# Fitting a minibinder to a transglycosylase SLT domain

How does a small helical protein cover a water-repelling patch without upsetting the charged and polar groups around it? That is the problem at this site on a transglycosylase SLT domain-containing protein from Aestuariivirga, where aliphatic and aromatic side chains lie close to arginines and histidines.

Target sequence: MAPAQGVPTWFALRIAHVESNYNAHMRGSAGEYGVFQMKCATAKDIGFRGNCGALLDARTNIQWGLRHLAIAIGKSGGNLRLAASKHNGGLGRRTVVASYVAKVF

Starting binder, 83 residues: MSLEEMIIFFARMSAKLNKAGKGPASPKTLAAIQKWARNLIKARPGHAKEIRKLIKQLEKHKGNAKKVKKALLKIIRIALEPQ

Predicted structure:
Amino acid sequence: MAPAQGVPTWFALRIAHVESNYNAHMRGSAGEYGVFQMKCATAKDIGFRGNCGALLDARTNIQWGLRHLAIAIGKSGGNLRLAASKHNGGLGRRTVVASYVAKVF
Amino acid sequence: MSLEEMIIFFARMSAKLNKAGKGPASPKTLAAIQKWARNLIKARPGHAKEIRKLIKQLEKHKGNAKKVKKALLKIIRIALEPQ
């Protein structure tokens, strides 16, 4: 998918590390799923139409997580600190989440 | 290796190491990580000494999968450094 190709490799790997340490089976306290700690509602908002449990499948999670990061980068005008903050706090967020950014960067 | 395939590989290795906990890493898991790391030397020859040291740490700590995972994460960070 074209949006996923716009995500720098180092950035995707840092986010996956910070979010789950690459643990595809992780369930977050707020209902997040897998490697990229995607909320099912967030995935559905950007086009996911499967069962939420499918987000514990590593390939599915990674594909939708990368899509979400690509969208966040686009909405941030290429600003990776803001894109990381949108991944963490929602695509509508307009400010940097300093504590999260410190972990990623 | 594509970005997706790389992340899937790390997720797979992480799952196996997490399952082993403080116990030993399986020989197959260790071999897969070491193979990936040796191939990384070809892509990053300026980091070969650092990567070889970390490969030795993987073998040294093979009895503790948690320590193996820590060494793997260090090698991943080298793979991501700009050159």

Every structure and binding outcome here is computed, and none is measured. The binder meets the target through helices 1 and 4, and each round alters the best design so far.

## I7W/F10I/S14F

Is I7W/F10I/S14F a good or bad idea for binding? A bad one: predicted binding drops sharply. In the starting helix 1, I7 nestles among target L13, Y22, F36, I62 and L66, F10 meets target L13 and Y22, and S14 hydrogen-bonds to the backbone of target N21. The variant has no reliable placement. Crowding is plausible, but no single replacement can be blamed.

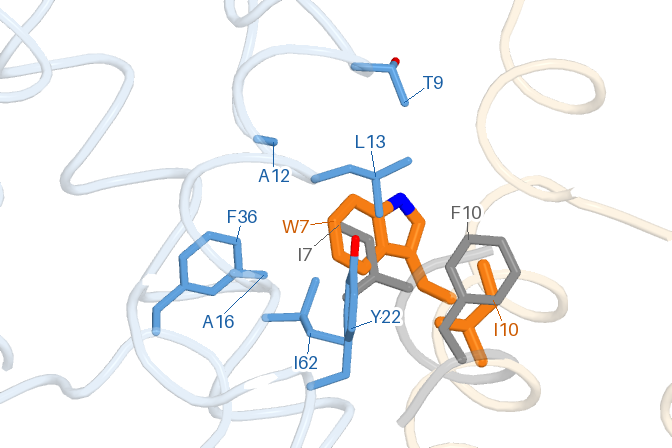
I7W and F10I near target L13, Y22, F36 and I62, with old side chains gray, new ones orange and target residues blue. Throughout, dashed lines are the polar contacts of just the one model drawn; the text follows the consensus of the predictions, so the two can differ.

## A11M

What does A11M do to binding? It weakens predicted binding. The small A11 in helix 1 rests against target Y22, and with methionine there, the binder's position becomes uncertain. There may be too little room for a longer side chain.

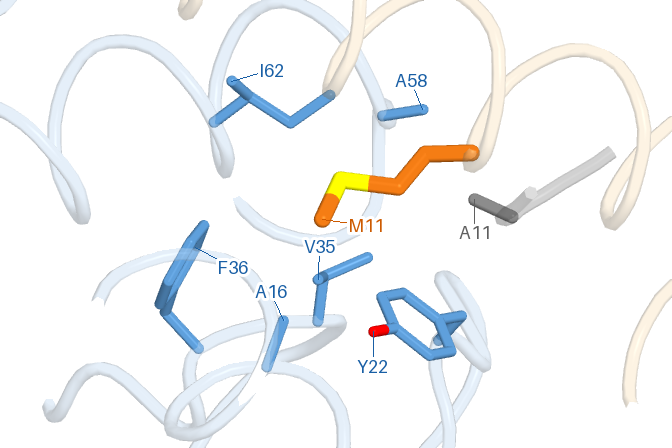
A11M with target Y22, V35 and F36.

## L3W

Would L3W be a gain or a loss for binding? Neither one, as modelled. Tryptophan at this helix 1 position covers target T9, A12 and L66, just as leucine does. Elsewhere, binder E5 gains a salt bridge to target R59 while binder F10 loses target L13. Leucine stays.

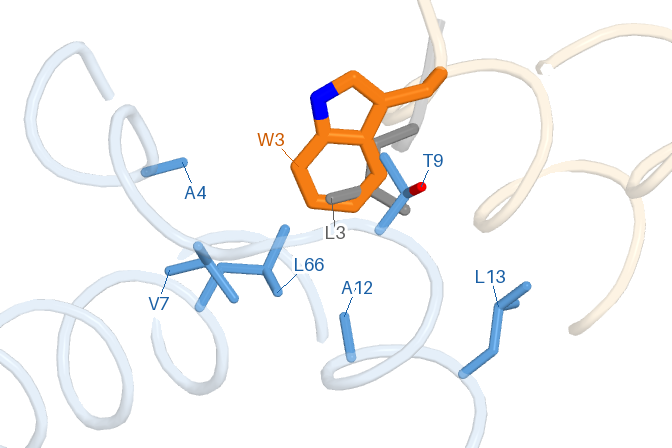
L3W with target T9, A12 and L66.

## K69L

Does binding survive K69L intact? Yes, it is predicted to hold. K69 in helix 4 only grazes target N21, and leucine makes no lasting contact, so little seems to depend on this side chain. The replacement is not kept.

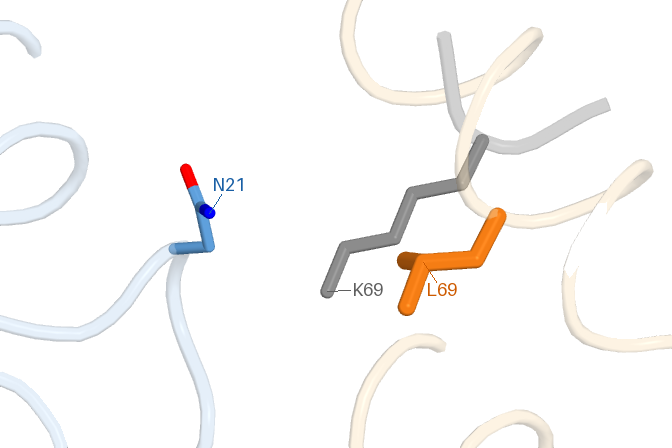
K69L with target N21.

## E4L

After E4L, does the binder hold the target more or less avidly? Apparently neither; computed binding looks unchanged. In helix 1, leucine settles against target I62, Q63 and L66, which glutamate only brushes. The closer contact brings no evident benefit, and E4 stays.

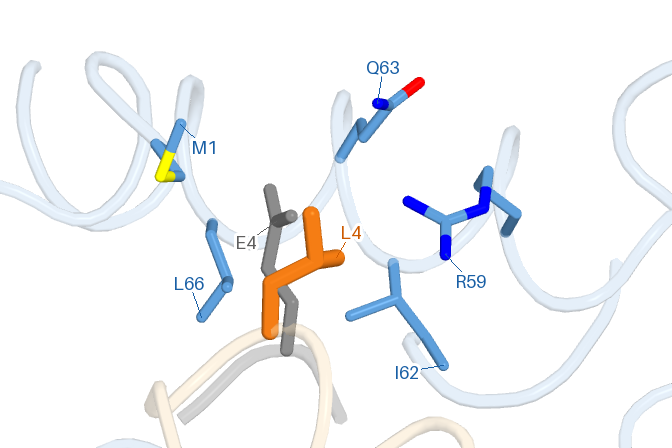
E4L with target I62, Q63 and L66.

## L73R

Is L73R a good or bad idea? Neither, really: predicted binding holds steady. L73 in helix 4 leans on target Y22, whereas arginine merely skims target N21. Binder L80 gains contact with target R14, which might compensate. L73 is retained.

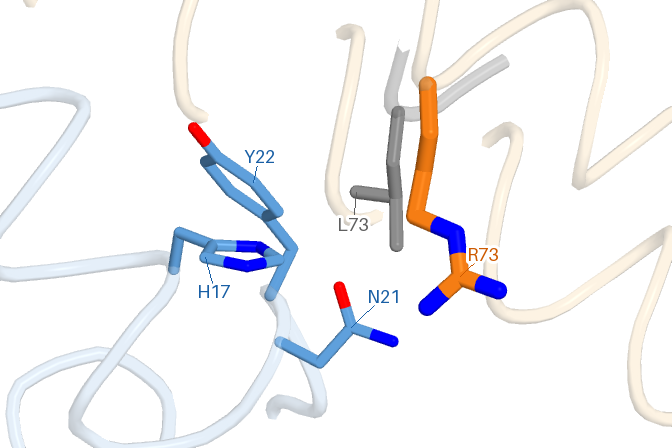
L73R with target N21 and Y22.

## F10E/A11L/L73I

What does F10E/A11L/L73I do to binding? It greatly weakens modelled binding. Binder F10, A11 and L73 all touch target Y22 beforehand, and afterward no dependable bound arrangement emerges. Burying a charge at position 10 or adding bulk at 11 could be responsible, but this round cannot separate the effects.

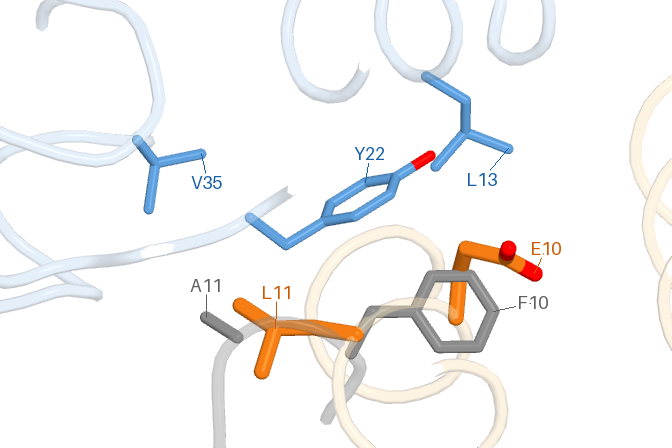
A11L and F10E with target L13, Y22 and V35.

## I7L

Would I7L be a gain or a loss? A predicted gain. Leucine occupies the same hydrophobic pocket of target L13, Y22, F36, I62 and L66, while binder M6 now reaches target L13 and binder L80 reaches target R14. Leucine branches farther from the backbone than isoleucine, which may suit both the pocket and helix 1. I7L is carried forward.

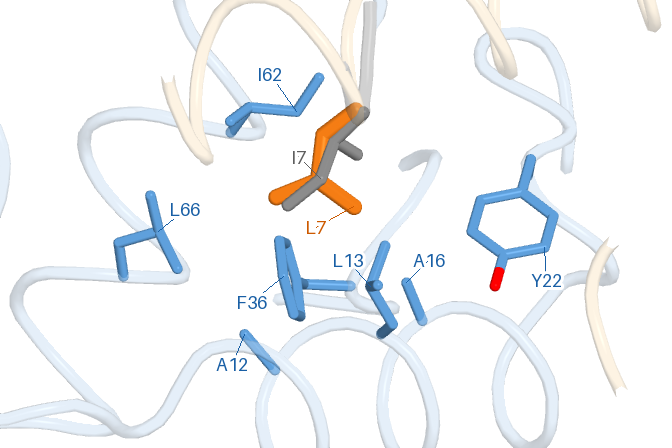
I7L with target L13, Y22, F36, I62 and L66.

## I76M

Does binding survive I76M intact? No, it is predicted to weaken. I76 in helix 4 presses against target Y22, which methionine hardly reaches. Other contacts also go, including binder F10 with target L13 and binder S14 with target Y22. Isoleucine's shape may help seat both helices, and it stays.

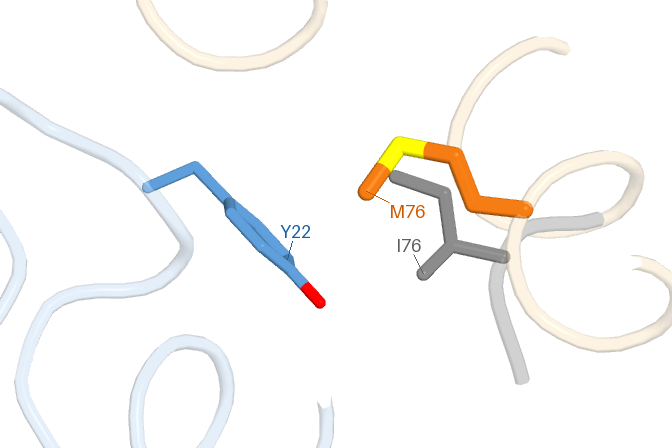
I76M with target Y22.

## L3V/E4D/I76V

After L3V/E4D/I76V, is the target held more or less avidly? Less avidly, the prediction suggests. Binder L3 touches target T9, A12, L13 and L66, but valine keeps only T9. Binder E4 by now forms a salt bridge with target R59 and a hydrogen bond with target Q63, both lost with aspartate. Binder V76 gives up target Y22. Each side chain is shorter, so lost reach is a likely shared cause.

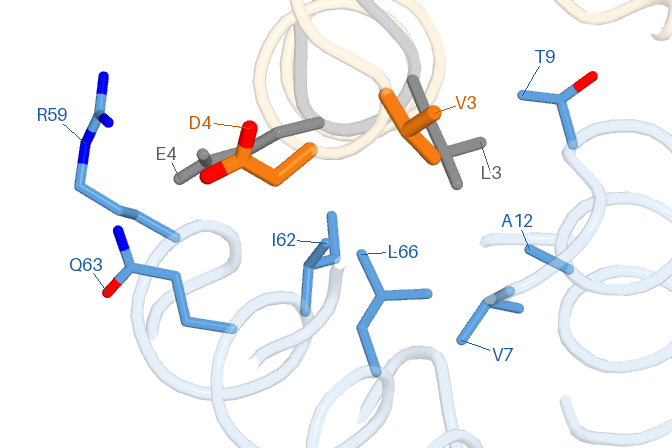
L3V and E4D with target T9, R59, Q63 and L66.

## L80E

Is L80E a good or bad idea for binding? A good one: predicted affinity rises greatly. L80 in helix 4 lies against target W10, L13 and R14. Glutamate gives up that tryptophan but keeps the others, forms a salt bridge with target R14, and hydrogen-bonds to target H17 and Y22. Its carboxylate appears to satisfy polar partners that leucine cannot. L80E joins I7L in the best design so far.

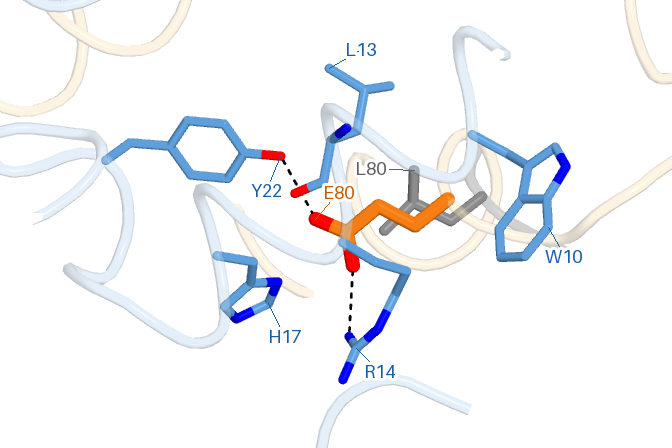
L80E with target W10, L13, R14, H17 and Y22.

## A15T

What does A15T do to binding? Nothing notable in the prediction. Alanine in helix 1 grazes target H25, and threonine brushes both A24 and H25 of the target. Such glancing contact probably counts for little, and alanine stays.

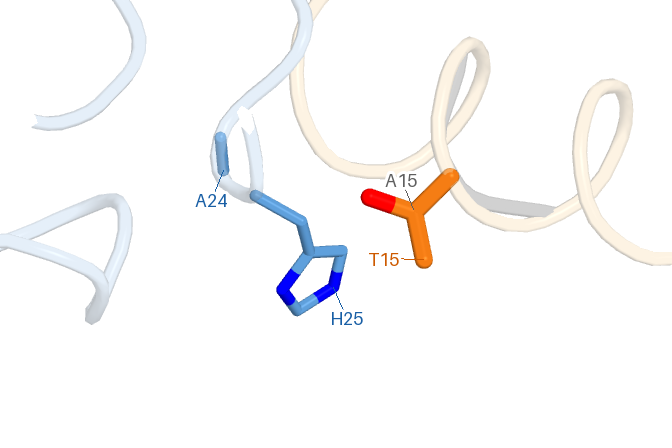
A15T with target A24 and H25.

## R77D

Would R77D be a gain or a loss? A computed loss. R77 in helix 4 lies against target R14 despite their like charges. Aspartate instead makes a salt bridge with that arginine and a hydrogen bond to target H17, so the contacts do not explain the result. Aspartate's poor fit in helices, or repulsion from binder E80, might contribute.

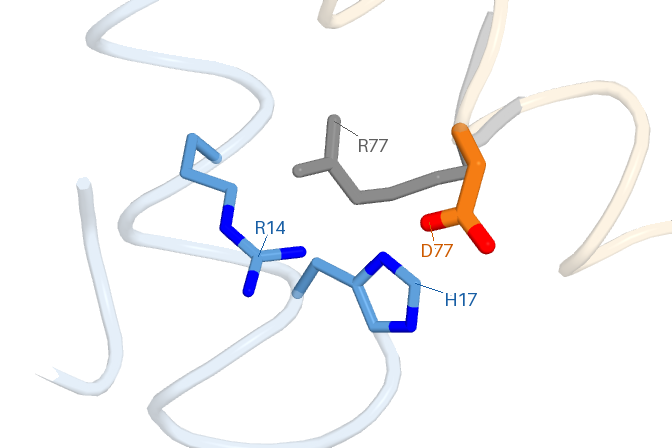
R77D with target R14 and H17.

## F10W

Does binding survive F10W intact? No, predicted binding falls steeply. F10 in helix 1 spans target L13 and Y22, whereas tryptophan retains only the tyrosine. Binder E80 also stops nestling against target R14. The larger ring may disturb the fit of both helices, and phenylalanine stays.

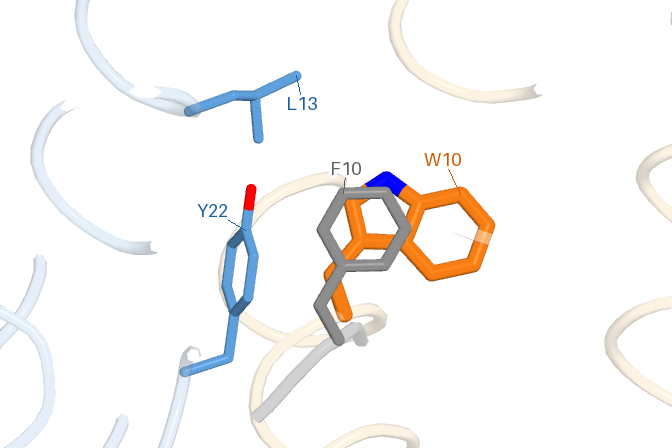
F10W with target L13 and Y22.

## R12E/P27A/E81Q

After R12E/P27A/E81Q, does the binder attach more or less avidly? Apparently neither; modelled binding is about the same. R12E in helix 1 removes a positive charge near target R59, but binder E4 loses its salt bridge to that residue, so the effects may cancel. Position 27 in helix 2 has no steady contact either way, and loop position 81 still just skims target W10. None is kept.

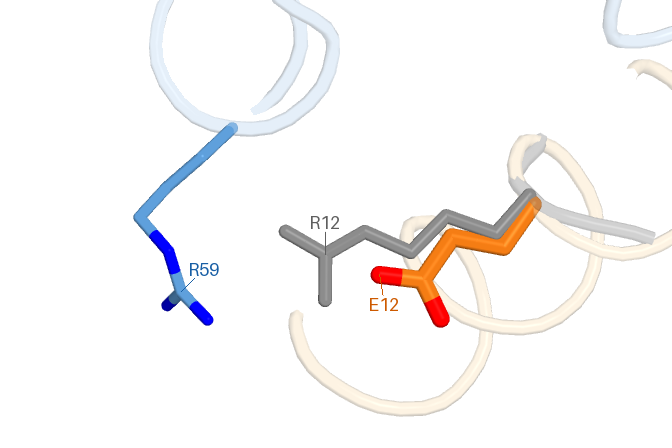
R12E with target R59.

## F10Y/L73P/R77F

Is F10Y/L73P/R77F a good or bad idea? A bad one: binding is expected to be far weaker. Binder Y10 preserves phenylalanine's contacts, P73 loses target Y22, and F77 lies against target R14 and H17. Meanwhile, binder E80 loses its salt bridge to target R14 and its hydrogen bond to target H17. Proline may distort helix 4, although its effect is not isolated.

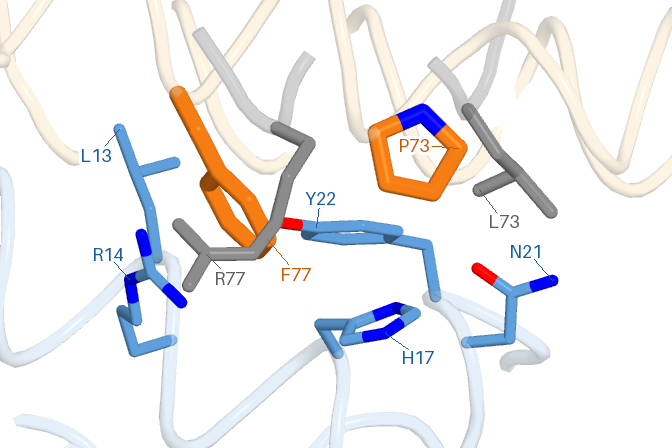
R77F and L73P with target R14, H17 and Y22.

## M6R/S14I/V68A

What does M6R/S14I/V68A do to binding? It strengthens predicted binding. In helix 1, position 6 still touches target L13 and position 14 still touches target Y22, while position 68 in helix 4 remains without a stable contact. Isoleucine may cover the tyrosine ring better than serine, but the unchanged partners do not reveal which replacement helps. All three are carried forward.

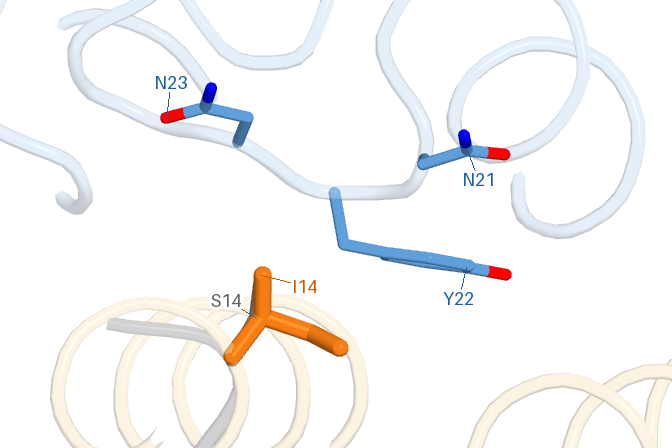
S14I with target N21, Y22 and N23.

## A15E

Would A15E be a gain or a loss? Neither one, by prediction. Glutamate in helix 1 rests against target H25 and hydrogen-bonds to it, where alanine only brushes past. At the edge of the site, that bond may simply replace one to water. Alanine stays.

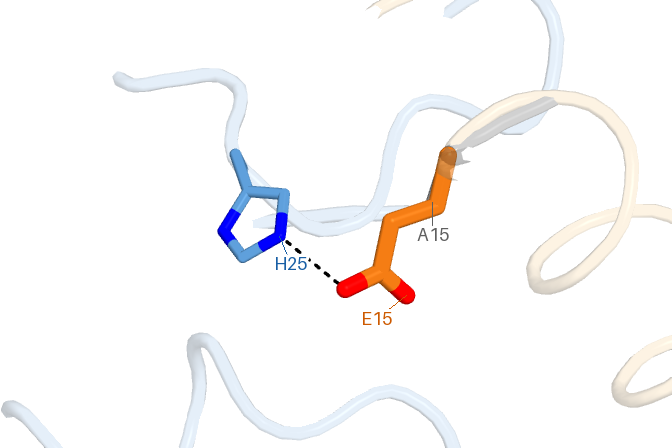
A15E with target H25.

## The resulting design

The best design overall carries M6R/I7L/S14I/V68A/L80E. It is predicted to bind far better than the start, with a confidently modelled interface.

Final sequence: MSLEERLIFFARMIAKLNKAGKGPASPKTLAAIQKWARNLIKARPGHAKEIRKLIKQLEKHKGNAKKAKKALLKIIRIAEEPQ

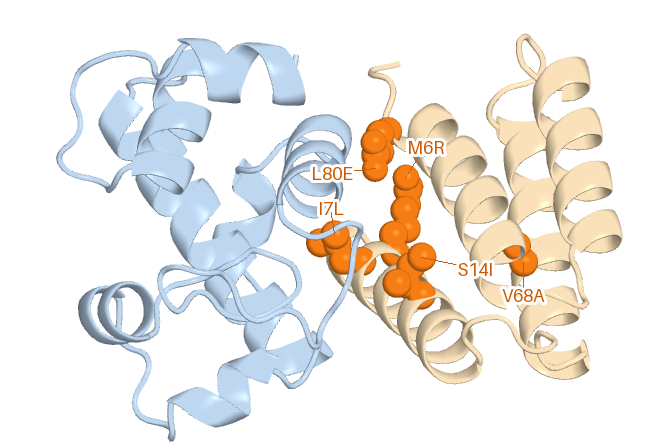
The whole final complex, with the target pale blue, the binder pale orange and side chains that differ from the start as orange spheres.

## What this target wants

The predictions favor a closely fitted hydrophobic center with a well-placed acid beside it. Leucine at binder position 7 suits the pocket of target L13, Y22, F36, I62 and L66, supported by binder F10 and I76 against target Y22 and a small alanine at binder position 11. Glutamate at binder position 80 gives the largest predicted gain, engaging target R14, H17 and Y22. Binder R6, I14 and A68 are favored as a group.

Binder positions 3, 4, 15, 69 and 73 tolerate the single replacements tried there without benefiting. The predictions argue against extra bulk at 10 or 11, methionine at 76, aspartate at 77, shortening 3, 4 and 76 together and, less certainly, proline within helix 4. They also show that a new salt bridge or hydrogen bond is no guarantee of improvement: its value depends on where it sits and what it replaces.